The target is an SCP domain-containing protein from commelinids.

Target sequence: MRSANYASALVCAMALAMACTTLAQNSPQDFVDAHNSARAAVGVGPVSWDDNVAAYAQNYANQRIGDCQLVHSGGPYGENLFGGSSTEFTGIDAVNSWVDEKQYYDYDSNSCADGQVCGHYTQVVWQDSTAIGCARVQCDNGGIFIICNYNPAGNIVGERPY

Starting minibinder sequence: MDEEFKELMEEQKKEMEEVAGGKEEYVKYYMQQLKMFYKDNKGMLSNEELKELLKKEHKKLIEKYKKKLQ

This is the structural model for those sequences.
Amino acid sequence: MRSANYASALVCAMALAMACTTLAQNSPQDFVDAHNSARAAVGVGPVSWDDNVAAYAQNYANQRIGDCQLVHSGGPYGENLFGGSSTEFTGIDAVNSWVDEKQYYDYDSNSCADGQVCGHYTQVVWQDSTAIGCARVQCDNGGIFIICNYNPAGNIVGERPY
Amino acid sequence: MDEEFKELMEEQKKEMEEVAGGKEEYVKYYMQQLKMFYKDNKGMLSNEELKELLKKEHKKLIEKYKKKLQ
């Protein structure tokens, strides 16, 4: 029992650590890495996590738990929202959904294909936005609310993201 | 997009065109914001809830742009 207890505790700790990094897909680093993958693909410098921006995002996400509505906070930051009814949506799913809009975005005209939206993608790759903070909550209705905030805000009218 | 939402957004676009005074880039950006809002919420809300939320968002955006463009 004594050696088995030590070995079991060690294996459980390692399994929990690996499970947390793998299953979470919602950590600050997960959000940063997903953004920076998309930014690198277009030659834009990386973002970094900012605890103040993240605290703002978390506080707003907490306010949305009751209704799960994807309503912008109206604050000073750029902002991407993501929501869905599946309890398994992750931060990486949200960023991937935002980046998928690239297929509809035309850089040369700085425009979006008819019937589509591109503003989540353009914020992800917005060159001058250098700090991010994100949050994920499960809402009372079982849905997921995910928010990322960006400082400085991107999506300036008439400007390209890069 | 359902026909009733197309009609609502055309009314909202017309109001923004008056506010923008010929600045087409602002009208395009405004409509992108409303379409993003619709897309983000349509799978999570009833049509009635979504229509009311779109009207609220429209009022908020119109006031924002009136201040910015004056």

All structures and binding outcomes here are computed predictions, with no affinity measurements behind them.

The first mutant carries lysine in place of the binder's Glu7 and leucine in place of Lys35, and computed binding goes up. Position 7, in helix 1, stays off the interface. In helix 2, Lys35 only grazes target Val117, whereas leucine lies against target Gly115, Gln116 and Val117, and binder Gln32 and Lys39 gain hydrogen bonds to that loop's backbone. A nonpolar side chain plausibly suits this patch, although neither substitution is tested alone. Both enter the running best.

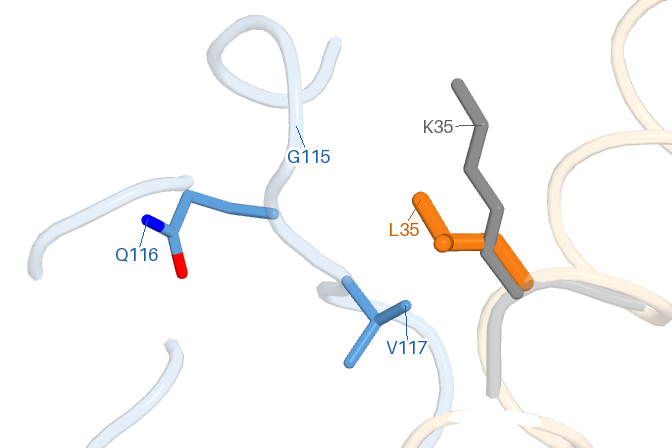
Leucine in place of Lys35 beside target Gly115, Gln116 and Val117, with the old side chain gray, the new one orange and target residues blue. Dashes in these pictures mark polar contacts in a single prediction; some don't hold up in repeat predictions, and the text doesn't count them.

With lysine in place of Tyr26 and isoleucine in place of Leu35, the binder is predicted to bind far worse. No reliable complex emerges, so the new contacts are unknown. Lysine may be a poor stand-in for the helix 2 ring that covers target Val157, or isoleucine may fit the target's Gly115–Val117 loop badly.

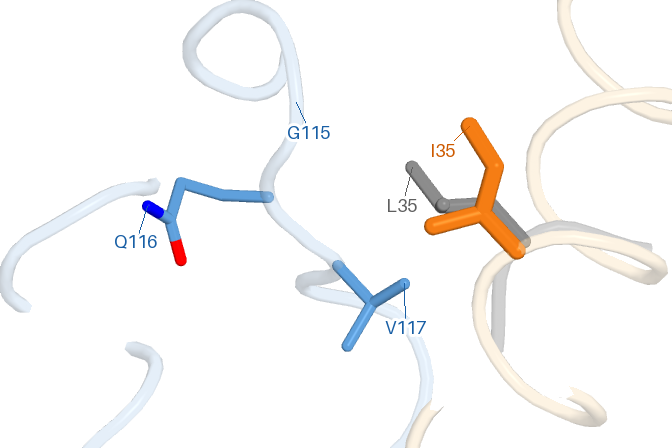
Isoleucine in place of Leu35, with target Gly115, Gln116 and Val117.

Leucine in place of Glu25, together with serine in place of Asp40, sends computed binding sharply down. In the running best these helix 2 residues touch target Val157 and Leu70, respectively. The mutant's position on the target is too uncertain to show which change matters.

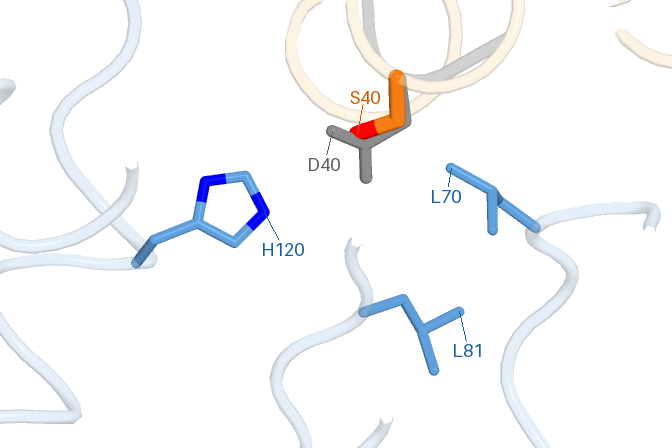
Serine in place of Asp40, with target Leu70, Leu81 and His120.

Next come alanine in place of Phe37 and isoleucine in place of Leu53, and predicted binding improves. Both original residues touch target Val71. Alanine withdraws from it, while isoleucine, in helix 3, contacts both Val71 and target Gln69. Binder Leu45 also settles against Gln69, though Tyr29 leaves target Asn155. Removing the bulky ring may let the neighboring side chains fit more closely. The pair joins the running best.

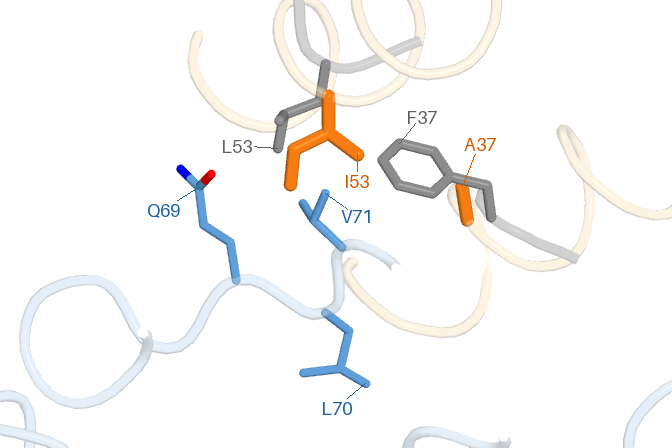
Isoleucine in place of Leu53 and alanine in place of Phe37, with target Gln69, Leu70 and Val71.

A mutant with phenylalanine in place of Met9 and arginine in place of Lys60 is predicted to bind better. Position 9, in helix 1, has no lasting target contact, and arginine in helix 3 only brushes target His72, as lysine does. Elsewhere, binder Tyr29 regains target Asn155 and Tyr65 meets target Val157, so the benefit may be indirect. Both substitutions are carried forward.

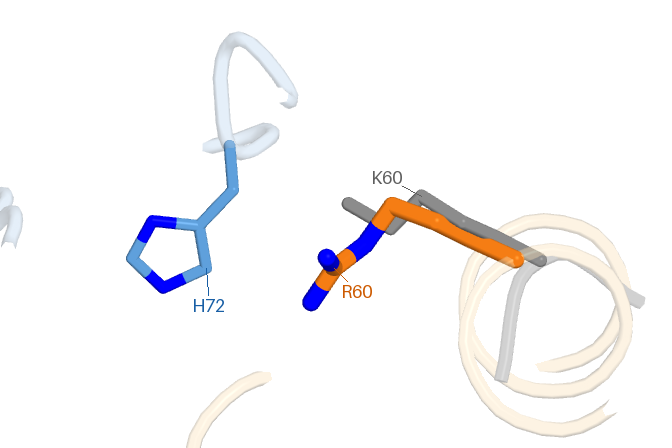
Arginine in place of Lys60, with target His72.

Serine in place of Leu45 and tyrosine in place of Glu57 leave computed binding about the same. The loop residue at 45 gives up a light touch on target Gln69, while the helix 3 tyrosine rests against target His72. Binder Arg60 gains a hydrogen bond to the His72 backbone, and Met44 reaches target Cys68 and Gly83. These added contacts bring no net predicted benefit, and the running best stands.

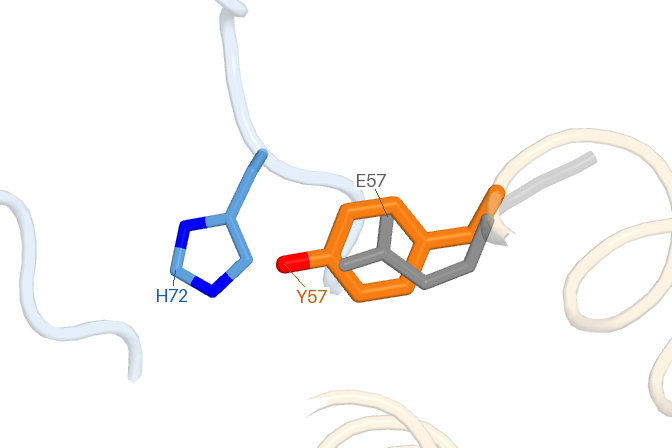
Tyrosine in place of Glu57, with target His72.

Leucine in place of Gln32, on its own, makes computed binding fall steeply. This helix 2 glutamine lies against target Cys112 and hydrogen-bonds to the backbone of target Gln116 and Cys118. The mutant has no dependable modelled placement. Leucine is similar in size but its side chain cannot form hydrogen bonds, which suggests that the amide anchors the binder to this loop.

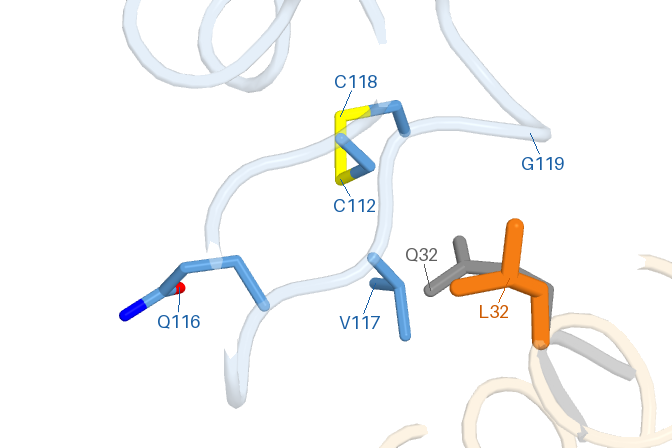
Leucine in place of Gln32, with target Cys112, Gln116, Val117, Cys118 and Gly119.

The next mutant combines glutamine in place of Glu25, serine in place of Arg60 and tryptophan in place of Tyr65, and it is predicted to bind much worse. Glu25 sits against target Val157, whereas glutamine only skims Val157 and Gly158. Serine loses the light contact with target His72, and tryptophan, in helix 3, keeps the one with Val157. Binder Asp40 and Met44 even gain contacts with target His120 and Gly83, so the contacts do not readily explain so large a drop.

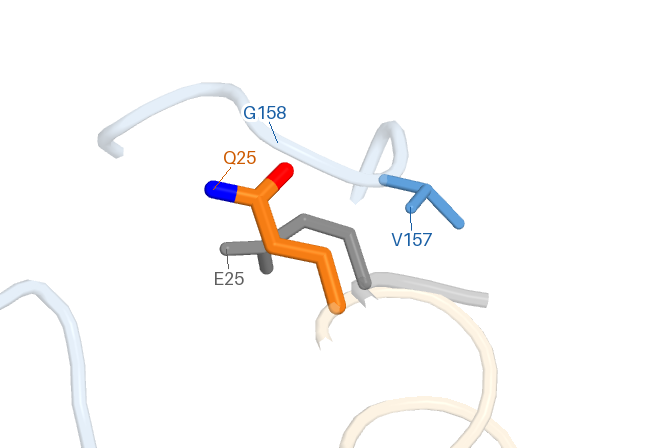
Glutamine in place of Glu25, with target Val157 and Gly158.

With methionine in place of Ile53 as the only change, computed binding goes down. Methionine keeps the contact with target Val71 but loses target Gln69, while binder Met44 picks up target Cys68. The compact, branched isoleucine probably fills this site better than a long, flexible chain.

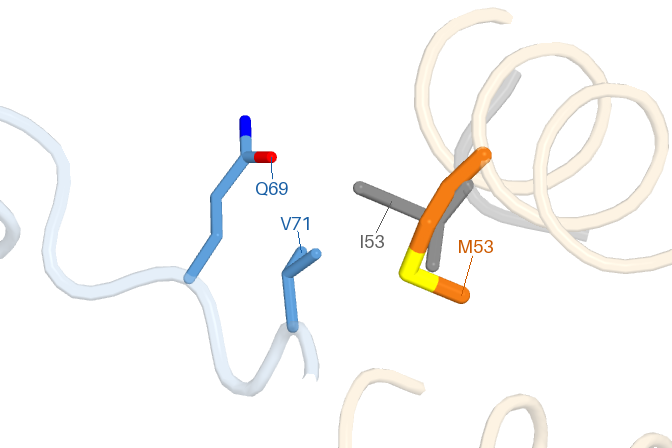
Methionine in place of Ile53, with target Gln69 and Val71.

Histidine in place of Tyr26, paired with isoleucine in place of Leu35, gives a large fall in predicted binding. No trustworthy complex is available to inspect. The smaller, more polar ring may cover target Val157 poorly, but isoleucine at 35 also appears in the lysine mutant and could account for both losses.

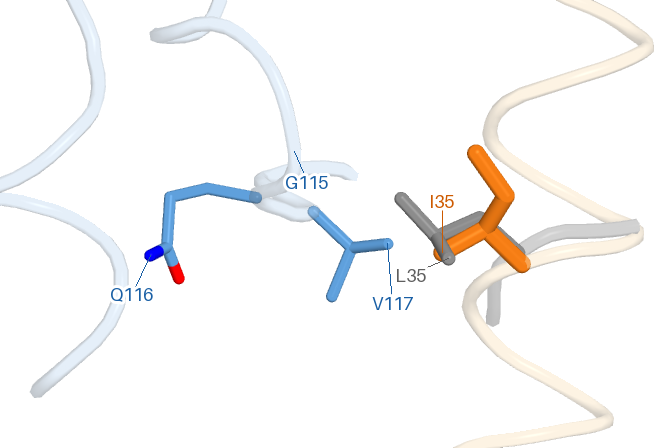
Isoleucine in place of Leu35, with target Gly115, Gln116 and Val117.

For valine in place of Tyr29 and serine in place of Asp40, computed binding is essentially unchanged. Valine, in helix 2, holds target Val157 but not Asn155, and serine still lies against target Leu70. Binder Arg60 closes on target His72, while Leu35 slips off target Gln116. Serine at 40 is thus tolerated here, hinting that its earlier loss owes more to the change at Glu25, although the backgrounds differ. Neither substitution is kept.

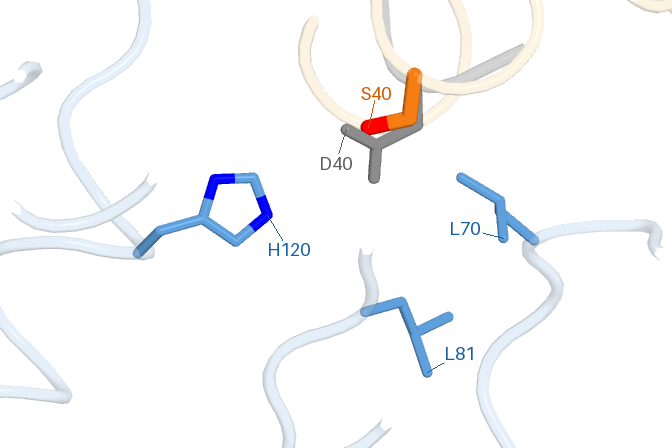
Serine in place of Asp40, with target Leu70, Leu81 and His120.

A mutant bearing asparagine in place of Ile53 and glycine in place of Arg60 is predicted to bind far worse. Asparagine makes only glancing contact with target Gln69 and Val71, glycine cannot reach target His72, and binder Tyr65 leaves target Val157. Helix 3 thus loosens along its length, perhaps partly because glycine destabilizes helices.

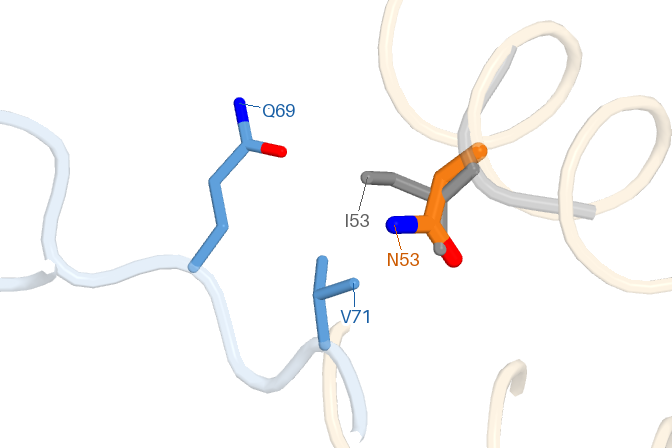
Asparagine in place of Ile53, with target Gln69 and Val71.

Computed binding drops heavily with proline in place of Asn41 and valine in place of Ile53. Asn41, at the end of helix 2, lies against target Leu70 and hydrogen-bonds to its backbone. Proline loses that bond and only grazes target Leu70 and Gly83. Valine preserves the contacts with target Gln69 and Val71, making proline the likelier cause. New hydrogen bonds from binder Asp40 to target His120 and from Lys56 to target Gln69 do not compensate.

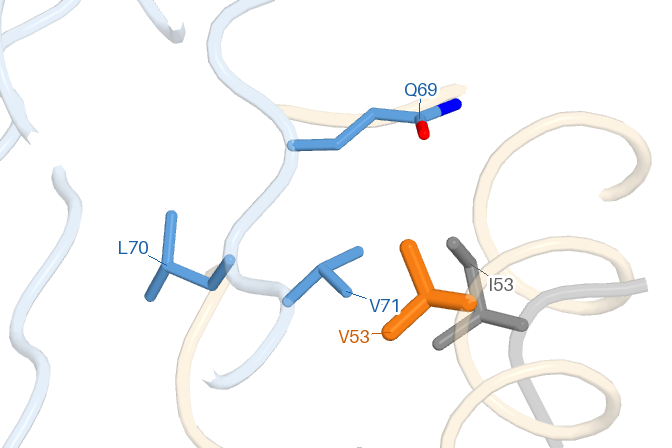
Valine in place of Ile53, with target Gln69, Leu70 and Val71.

Phenylalanine in place of both Tyr26 and Tyr29 lowers computed binding. Both rings still meet target Val157, and position 29 still touches target Asn155, so the contacts offer no explanation. The missing hydroxyls may matter, perhaps more at 26, since valine at 29 is tolerated in an earlier mutant.

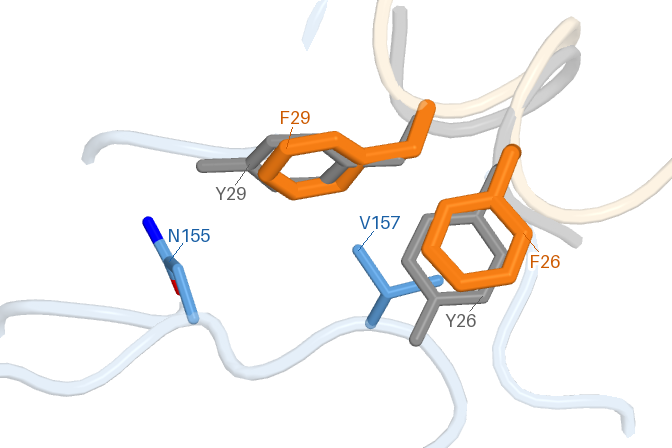
Phenylalanine in place of Tyr29 and Tyr26, with target Asn155 and Val157.

With isoleucine in place of Tyr26, valine in place of Gln32 and isoleucine in place of Asn41, the binder is predicted to bind much worse. Its placement is unreliable. The substitutions remove the ring at target Val157 and the amides that bond to the backbone of target Gln116, Cys118 and Leu70. Losing Gln32 might be enough, given the result with leucine there.

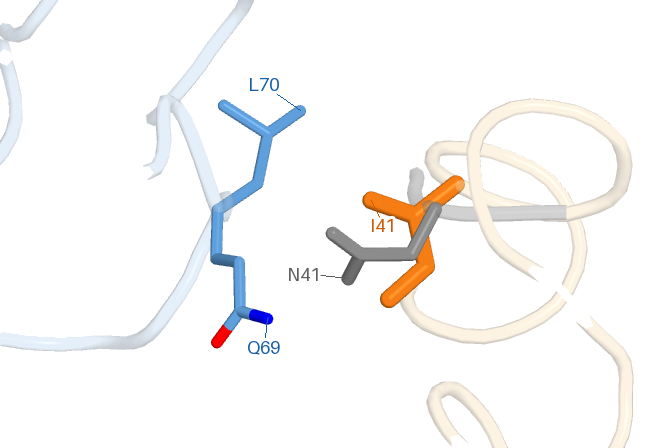
Isoleucine in place of Asn41, with the mutant laid onto the earlier design's pose beside target Gln69 and Leu70.

Methionine in place of Gln12, phenylalanine in place of Met16 and asparagine in place of Lys39 together raise computed binding. The helix 1 positions, 12 and 16, stay clear of the target. Lys39, in helix 2, hydrogen-bonds to the backbone of target Gly115 and lies against target Val117, whereas asparagine merely brushes Val117. Binder Tyr29 also loses target Asn155. The contacts do not explain the gain, which might come from packing within the binder. All three substitutions pass into the running best.

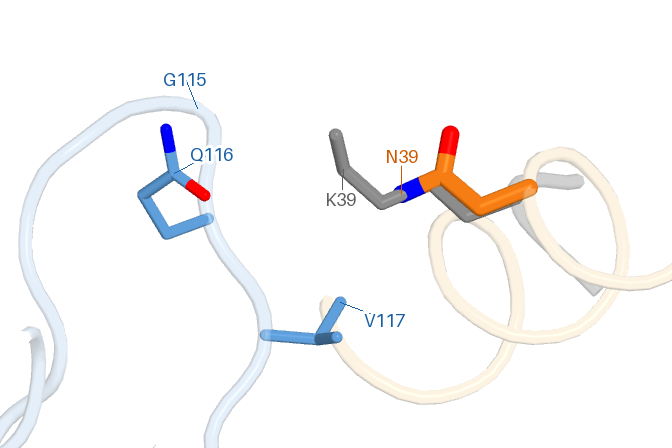
Asparagine in place of Lys39, with target Gly115, Gln116 and Val117.

Serine in place of Leu45, now alone, makes computed binding go up. The leucine's contact with target Gln69 disappears, as does the hydrogen bond from binder Gln32 to the backbone of target Cys118, so the interface gives no evident reason. A small polar residue may suit the binder's loop, though the neutral result alongside tyrosine at 57 suggests that any benefit depends on context. This mutant becomes the running best.

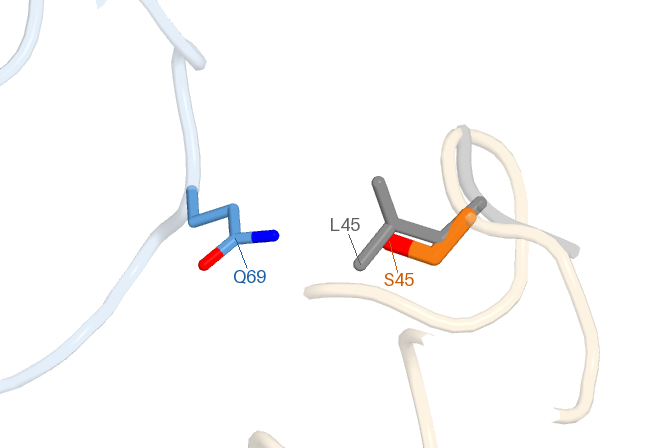
Serine in place of Leu45, with target Gln69.

A mutant with methionine in place of Tyr26, phenylalanine in place of Asn41 and arginine in place of Ile53 is predicted to bind far worse. It yields no credible complex, and the effects cannot be separated. It gives up the ring at target Val157 and the amide at target Leu70, and puts a long, charged side chain where isoleucine meets target Val71.

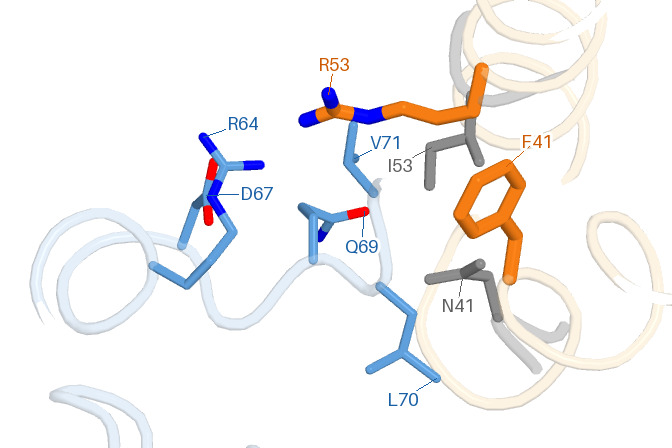
Arginine in place of Ile53 and phenylalanine in place of Asn41, with target Arg64, Asp67, Gln69, Leu70 and Val71.

Asparagine in place of Ile53, this time by itself, sends computed binding down. Asparagine touches target Val71 and hydrogen-bonds to target Gln69, as binder Ser45 now does too. These polar contacts apparently do not repay the loss of isoleucine's nonpolar surface, and the running best stays as it is.

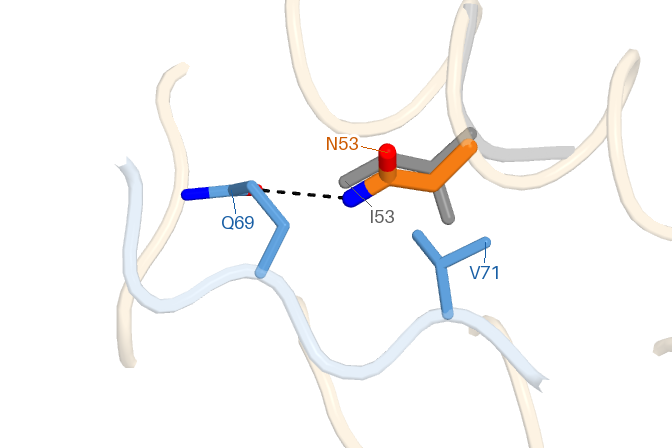
Asparagine in place of Ile53, with target Gln69 and Val71.

The best design overall is the mutant that adds serine in place of Leu45 on its own. It carries Lys7, Phe9, Met12, Phe16, Leu35, Ala37, Asn39, Ser45, Ile53 and Arg60. It is predicted to bind far better than the starting design, and its interface is modelled with confidence.

Final sequence: MDEEFKKLFEEMKKEFEEVAGGKEEYVKYYMQQLLMAYNDNKGMSSNEELKEILKKEHKRLIEKYKKKLQ

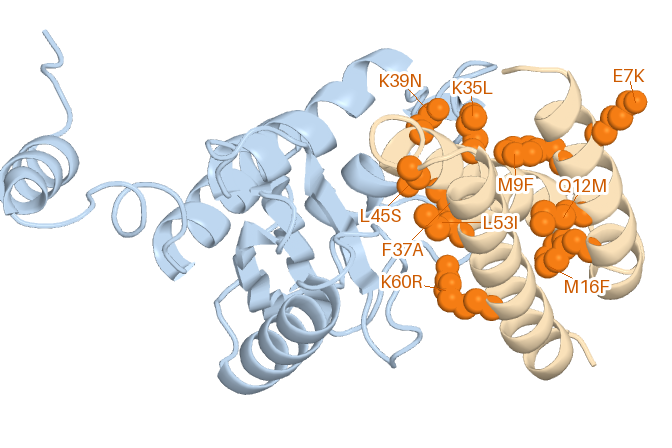
The whole final complex, with the target pale blue, the binder pale orange and the side chains that differ from the start as orange spheres.

The predictions favor a binder that combines amide hydrogen bonds to the target's loop backbone with close nonpolar packing. Binder Gln32 bonds to target Gln116 and rests on target Cys112, while Asn41 bonds to target Leu70. The case for Gln32 is the stronger, because it is tested alone. Isoleucine is the preferred residue at 53, against target Gln69 and Val71. Binder Leu35 and Met36 cover target Val117, with Leu35 also reaching target Gly115 and Met36 target Gly119 and His120. Binder Tyr26, Tyr29 and Tyr65 gather around target Val157, and Asp40, Met44 and Arg60 complete the interface at target Leu70, Gly84 and His72, respectively. Small side chains are accommodated at 29, 37, 40 and 45.

The predictions argue against a nonpolar residue at 32 and against methionine or asparagine at 53. Replacing Glu25, Tyr26 or Asn41, putting isoleucine at 35 and shortening Arg60 all accompany losses in computed binding, though always alongside other substitutions. Extra contacts alone are a poor guide to predicted binding at this site, since some mutants that add hydrogen bonds fare worse and some that shed them fare better.